The target is a type II toxin-antitoxin system HicA family toxin from Euryarchaeota.

Target sequence: MKIRKIRSALNSKGFERTEGSKHEIYSMRVDGRVAVSTVLSRGSSRRETGKKLISKMAKQLQMSNQQFIDYIDCAYTFEEYYHFIKENYVHE

Starting nanobody, numbered sequentially along the chain: QVQLQESGGGLVQAGGSLRLSCAVSGIFSEINFIYWYRQAPGKQRELVAIIVGSDITFYADSAKGRFTISRDNTKNTVYLQMDNLKPEDTAVYYCNAPLRLRSYWGQGTQVTVSS

All structures and outcomes here are computed predictions, not measurements.

## Positions 103 and 104

With serine 103 changed to aspartate and tyrosine 104 to phenylalanine, the binder is predicted to bind about as before. In CDR3, Ser103 rests against the target's Tyr89. Aspartate adds a salt bridge to the target's Arg33, hydrogen bonds to Tyr89 and the Val90 backbone, and contact with His91. Either ring at 104 only grazes the target's Glu92. The extra contacts bring no clear benefit, so the starting design stays.

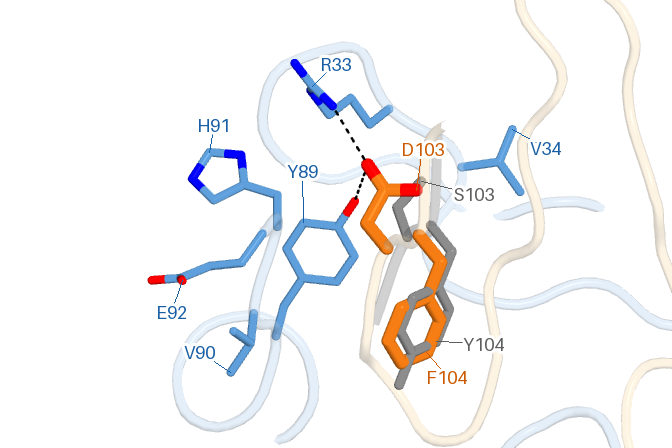
Ser103 to aspartate and Tyr104 to phenylalanine near target Arg33, Tyr89 and Glu92, with old side chains gray, new ones orange and target residues blue. The close-ups each come from a single predicted structure, whose polar contacts are dashed; the discussion ignores those that don't recur across predictions.

## Position 101

Change leucine 101 to tyrosine, and the modelled binder engages the target far less readily. This CDR3 leucine nestles among the target's Gln62, Phe84, Ile85 and Asn88, with a backbone hydrogen bond to Val90. The variant has no reliable placement, perhaps because the ring is too large for that spot.

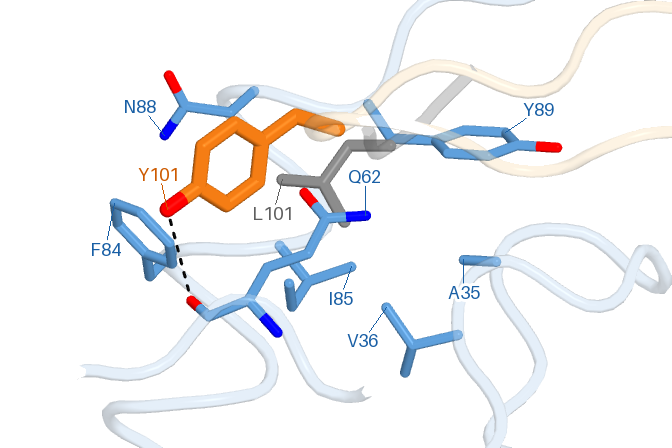
Leu101 to tyrosine, beside target Gln62, Phe84, Ile85 and Asn88.

## Positions 33 and 98

The predicted outcome for phenylalanine 33 to methionine with proline 98 to serine is a large loss against the running best. Phe33, in CDR1, lies against the target's Ile25, Ser37, Thr38 and Gln60, while Pro98, in CDR3, just brushes Val34 and Ala35. The variant cannot be positioned with confidence, and either change could be responsible.

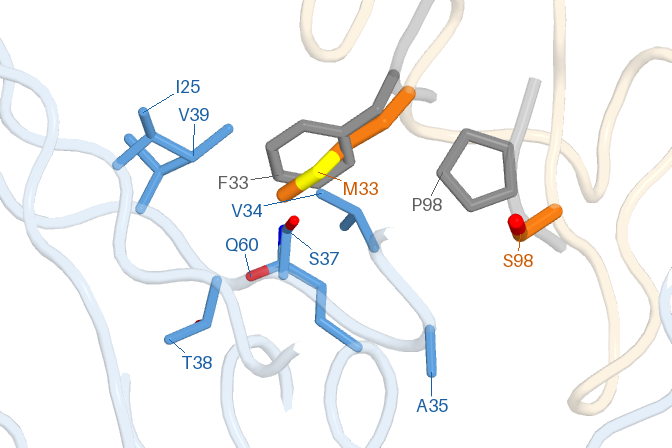
Phe33 to methionine and Pro98 to serine, near target Ala35, Ser37 and Gln60.

## Positions 56 and 102

It would seem that isoleucine 56 to leucine with arginine 102 to proline leaves predicted affinity far lower. Ile56, in CDR2, touches the target's His23, and Arg102 touches its Val90. No dependable complex emerges. Proline might distort CDR3 beside Leu101's backbone hydrogen bond, but its effect is not isolated.

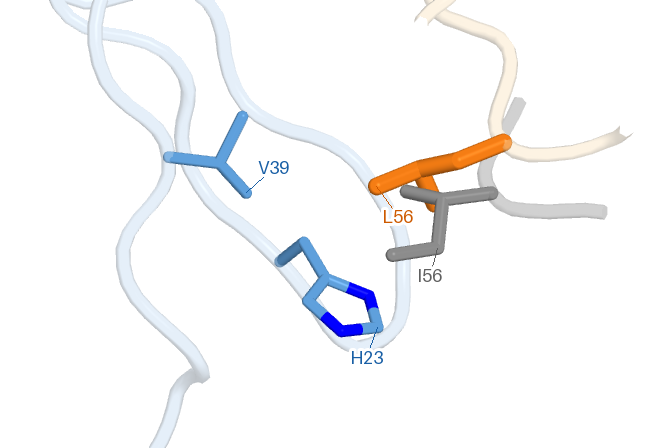
Ile56 to leucine, beside target His23 and Val39.

## Position 58

Once phenylalanine 58 becomes valine, the binder is predicted to hold the target more tightly. This CDR2 ring spreads over the target's Thr18 to Gly20 and His23 to Ile25, whereas valine keeps only Gly20 and Ile25. Elsewhere, the binder's Phe33 reaches the target's Val39, and its Tyr35 gains a hydrogen bond to Ser27. A compact side chain may let the neighbors settle better. This becomes the running best.

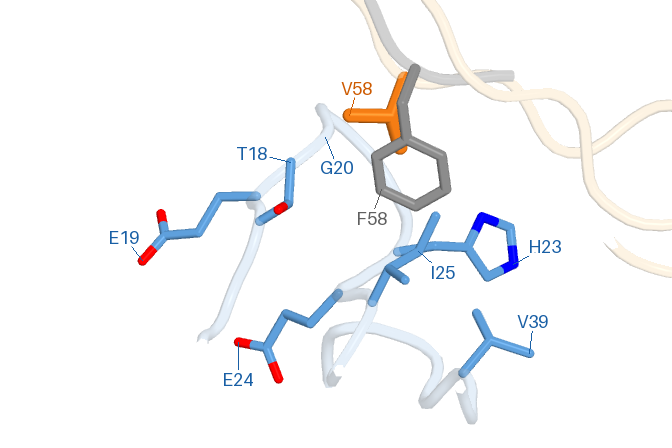
Phe58 to valine, near target Gly20, His23 and Ile25.

## Position 104

Change tyrosine 104 to glycine, and predicted binding comes less readily. Neither residue makes lasting contact with the target, yet the binder shifts. Its Leu99 gains a backbone hydrogen bond to the target's Ala35, but its Tyr35, Val58 and Leu101 lose the target's Ser27, Gly20 and Gln62, respectively. Flexible glycine may remove support for CDR3's shape.

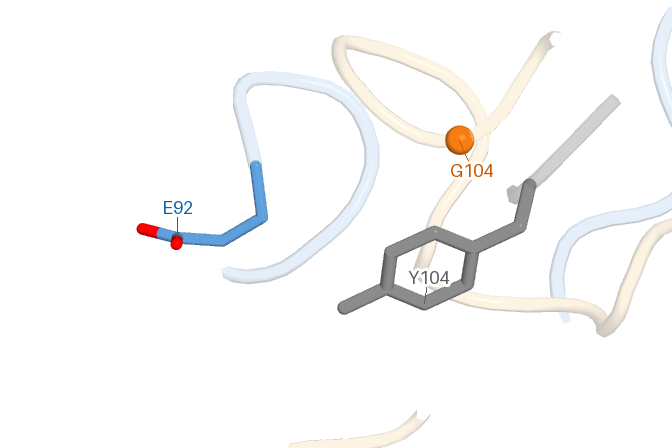
Tyr104 to glycine, with target Glu92.

## Position 33

Against the running best, phenylalanine 33 to leucine is a large predicted loss. The ring now contacts the target's Ile25, Ser37 to Val39, and Gln60, and the leucine variant has no trustworthy placement. Hydrophobicity alone appears insufficient here, and a broad, flat ring may matter.

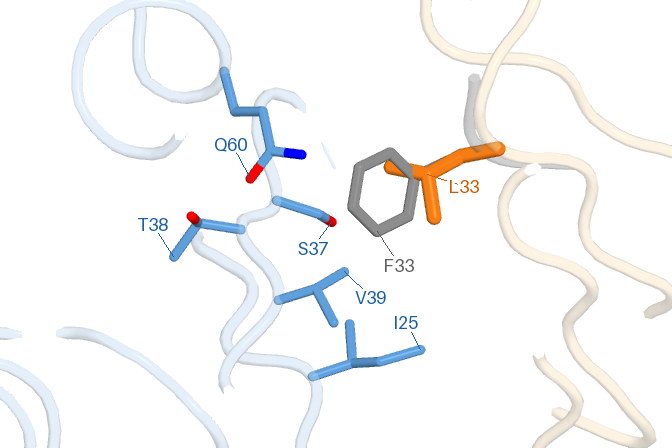
Phe33 to leucine, near target Ile25, Ser37, Thr38 and Gln60.

## Position 56

Isoleucine 56 to tyrosine appears to leave computed affinity far lower. Isoleucine leans on the target's His23, while with tyrosine the binding arrangement becomes uncertain. There may be too little room for a long, rigid ring.

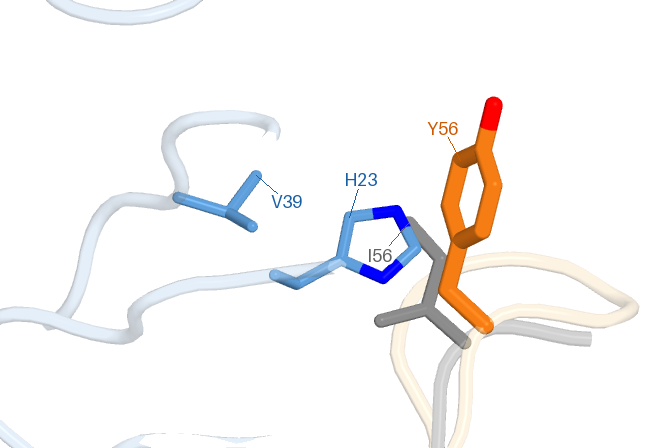
Ile56 to tyrosine, beside target His23 and Val39.

## Positions 35 and 98

Adopting tyrosine 35 to tryptophan and proline 98 to leucine makes modelled binding tighter. In CDR1, Tyr35's hydrogen bonds to the target's Ser27 and Ser37 give way to tryptophan contacts with Val34 and Ser37. Leu98 settles against the target's Ala35 and Val36, where proline had little contact.

The binder's Arg102 also gains a salt bridge to the target's Glu92, and its Ser103 gains contact with His91 and a backbone hydrogen bond to Val90. Fuller coverage of the target's nonpolar strand residues may help, though neither change can take sole credit. Both carry forward.

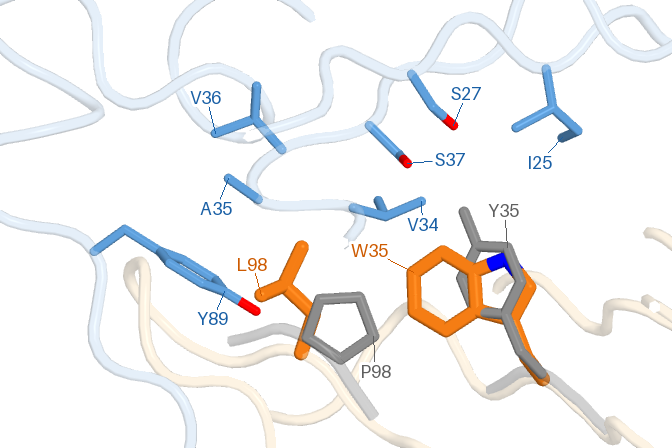
Tyr35 to tryptophan and Pro98 to leucine, along target Val34 to Ser37.

## Position 103

With serine 103 changed to tyrosine, the binder is expected to bind far less readily. Serine touches the target's Tyr89 and His91, with backbone hydrogen bonds to Val90 and Glu92. Tyrosine keeps all this and adds Arg33 and Val34. The contacts don't explain the drop, though crowding is possible.

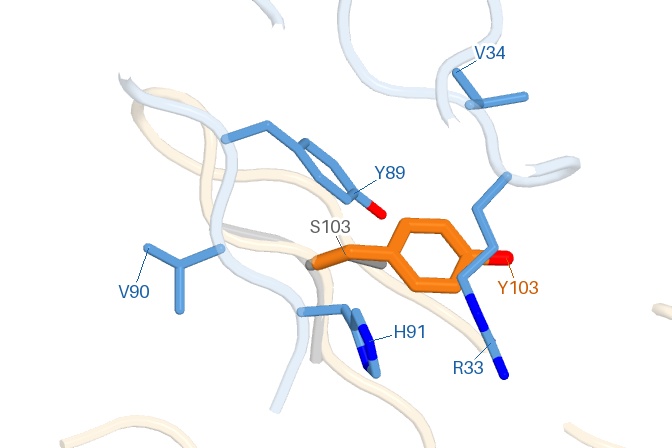
Ser103 to tyrosine, near target Arg33, Val34, Tyr89 and His91.

## Position 101

The computed outcome for leucine 101 to aspartate is a large loss relative to the running best, with no reliably placed complex. Putting a charge where leucine meets the target's Phe84 and Ile85 is probably costly. Together with the tyrosine variant, this suggests that both size and nonpolar character matter.

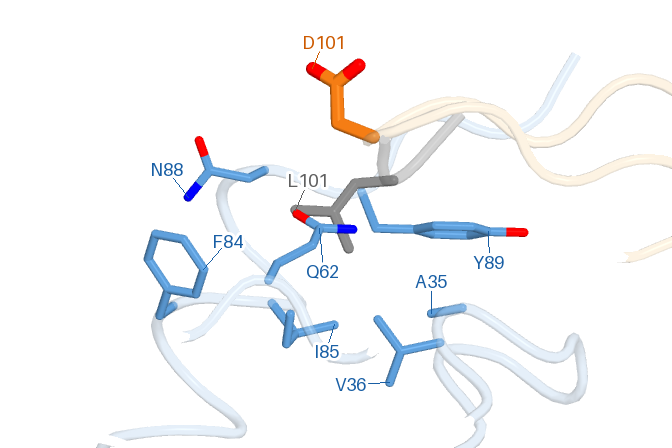
Leu101 to aspartate, beside target Gln62, Phe84, Ile85 and Asn88.

## Position 103

Serine 103 to leucine seems to lower predicted affinity. Leucine keeps serine's contacts and backbone bonds and also reaches the target's Arg33. The loss is milder than with tyrosine, and aspartate was tolerated in an earlier paired change, so this position may prefer small, polar residues.

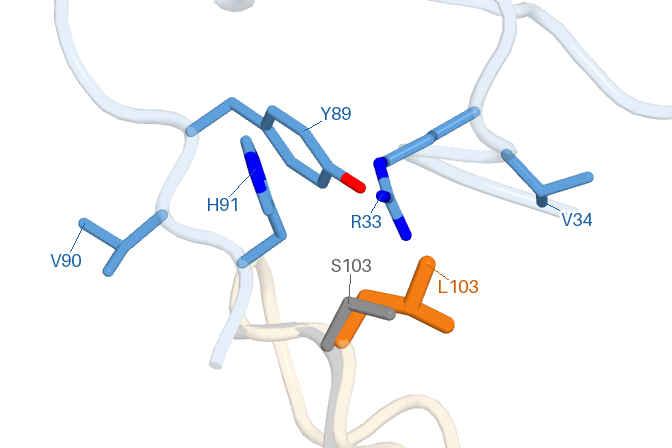
Ser103 to leucine, near target Arg33, Tyr89 and His91.

## Position 33

Once phenylalanine 33 becomes tyrosine, the modelled binder holds the target far more loosely. Tyrosine hydrogen-bonds to the target's Gln60 and Ser37 backbone and still touches Thr38, but loses Ile25. Accommodating the hydroxyl may cost more than those bonds return. Evidently, being aromatic is not enough either.

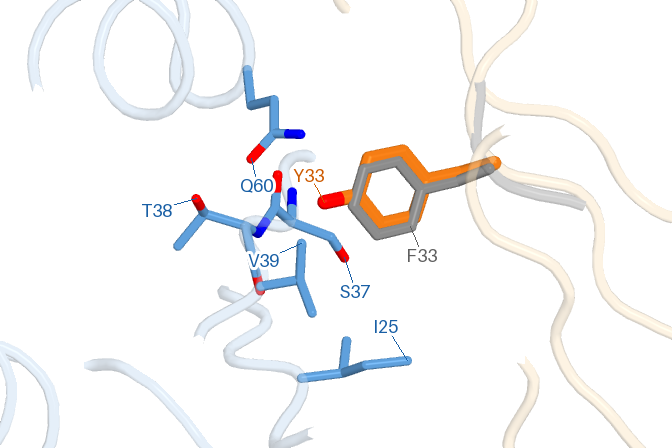
Phe33 to tyrosine, near target Ile25, Ser37 and Gln60.

## Position 56

Trim isoleucine 56 to alanine, and the binder is predicted to bind less readily. Isoleucine touches both His23 and Val39 on the target, while alanine keeps only His23. The binder's Val52 picks up Val39 and its Val58 reaches the target's Thr18, apparently without compensating. Alanine seems too small here, as tyrosine seemed too large.

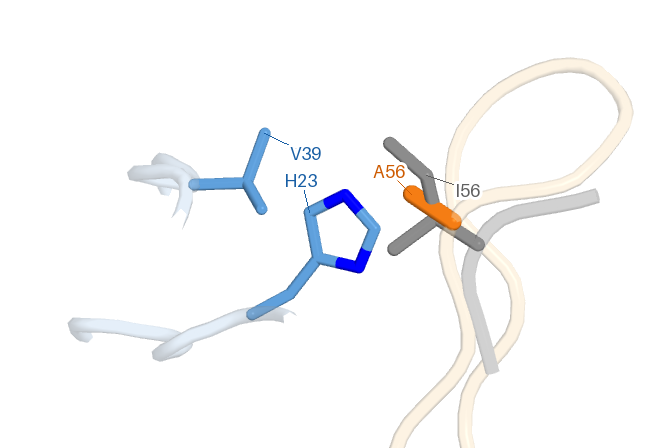
Ile56 to alanine, beside target His23 and Val39.

## Position 32

Compared with the running best, asparagine 32 to glutamate is a predicted gain. This CDR1 asparagine scarcely reaches the target's Gln60, whereas glutamate lies against it and forms a hydrogen bond. The extra reach plausibly explains the benefit, even though the binder's Phe33 loses the target's Ile25. The change is kept.

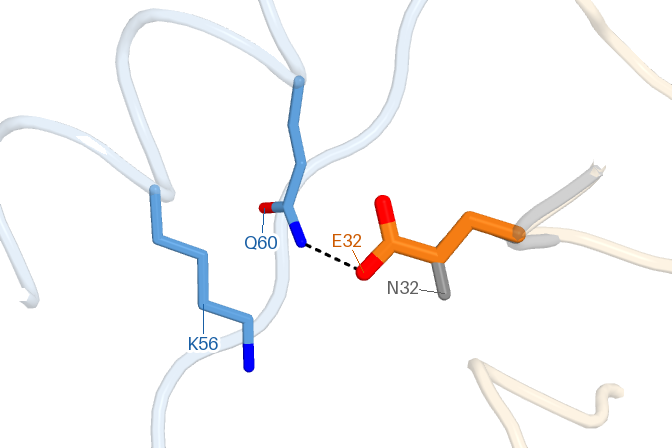
Asn32 to glutamate, near target Lys56 and Gln60.

## Position 98

It would seem that leucine 98 to isoleucine leaves predicted affinity about where it was. Contact slides from the target's Ala35 and Val36 to Val34 and Ala35. Among other shifts, the binder's Phe33 regains the target's Ile25 while its Ile56 loses Val39. Either branched side chain appears to suit this nonpolar stretch, and leucine stays.

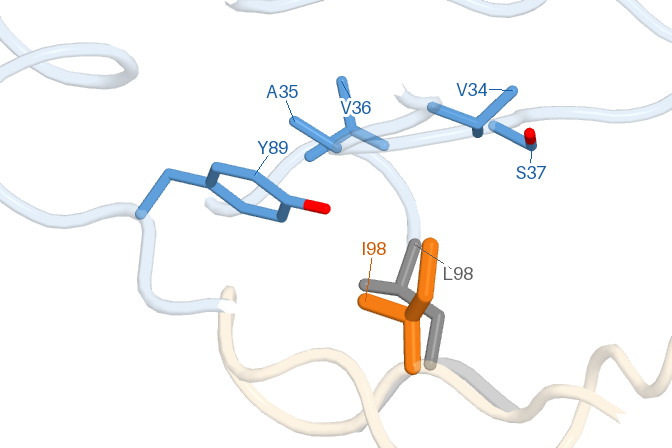
Leu98 to isoleucine, along target Val34, Ala35 and Val36.

## Position 58

With valine 58 changed to lysine, modelled binding is far looser. Lysine keeps the target's Ile25, loses Gly20, reaches Thr18 and Glu19, and hydrogen-bonds to the Glu19 backbone. The binder's Ile56 also loses the target's Val39, which Phe33 and Val52 pick up. Like the original phenylalanine, lysine reaches further than valine and fares worse, suggesting that compactness matters.

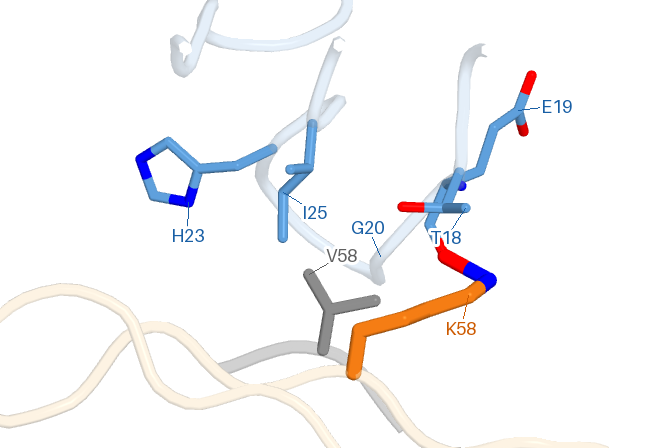
Val58 to lysine, near target Thr18, Glu19, Gly20 and Ile25.

## The overall best

The best design combines asparagine 32 to glutamate, tyrosine 35 to tryptophan, phenylalanine 58 to valine and proline 98 to leucine. It has a confidently modelled interface and is predicted to bind far better than the start.

Final sequence: QVQLQESGGGLVQAGGSLRLSCAVSGIFSEIEFIWWYRQAPGKQRELVAIIVGSDITVYADSAKGRFTISRDNTKNTVYLQMDNLKPEDTAVYYCNALLRLRSYWGQGTQVTVSS

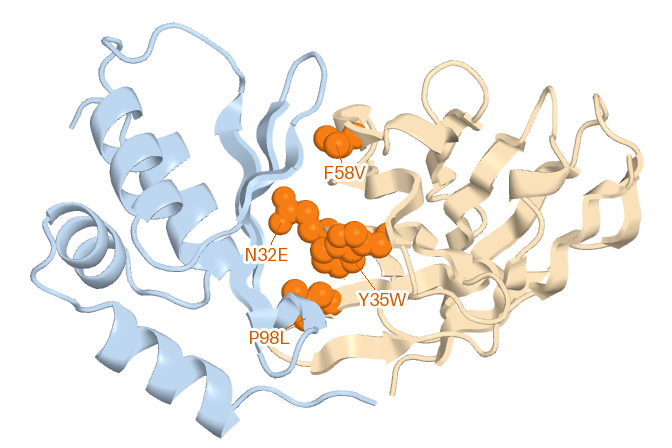
The whole final complex, with the target pale blue, the binder pale orange and the changed side chains as orange spheres.

## What this target wants

In CDR3, the predictions favor leucine at 101, against the target's Phe84 and Ile85, and a small polar residue at 103, with backbone hydrogen bonds from these positions to the target's Val90 and Glu92. In CDR1, they favor phenylalanine at 33, over the target's Ser37, Thr38 and Gln60, and glutamate at 32 to reach Gln60. Tryptophan at 35, paired with leucine or isoleucine at 98, covers the target's strand around Ala35. In CDR2, compact branched residues do best: isoleucine at 56 against the target's His23 and Val39, and valine at 58 against Gly20 and Ile25.

The predictions argue against tyrosine or aspartate at 101, bulk at 103, glycine at 104, leucine or tyrosine at 33, tyrosine or alanine at 56, and long side chains at 58. On this surface, they appear to reward fit more than added contacts.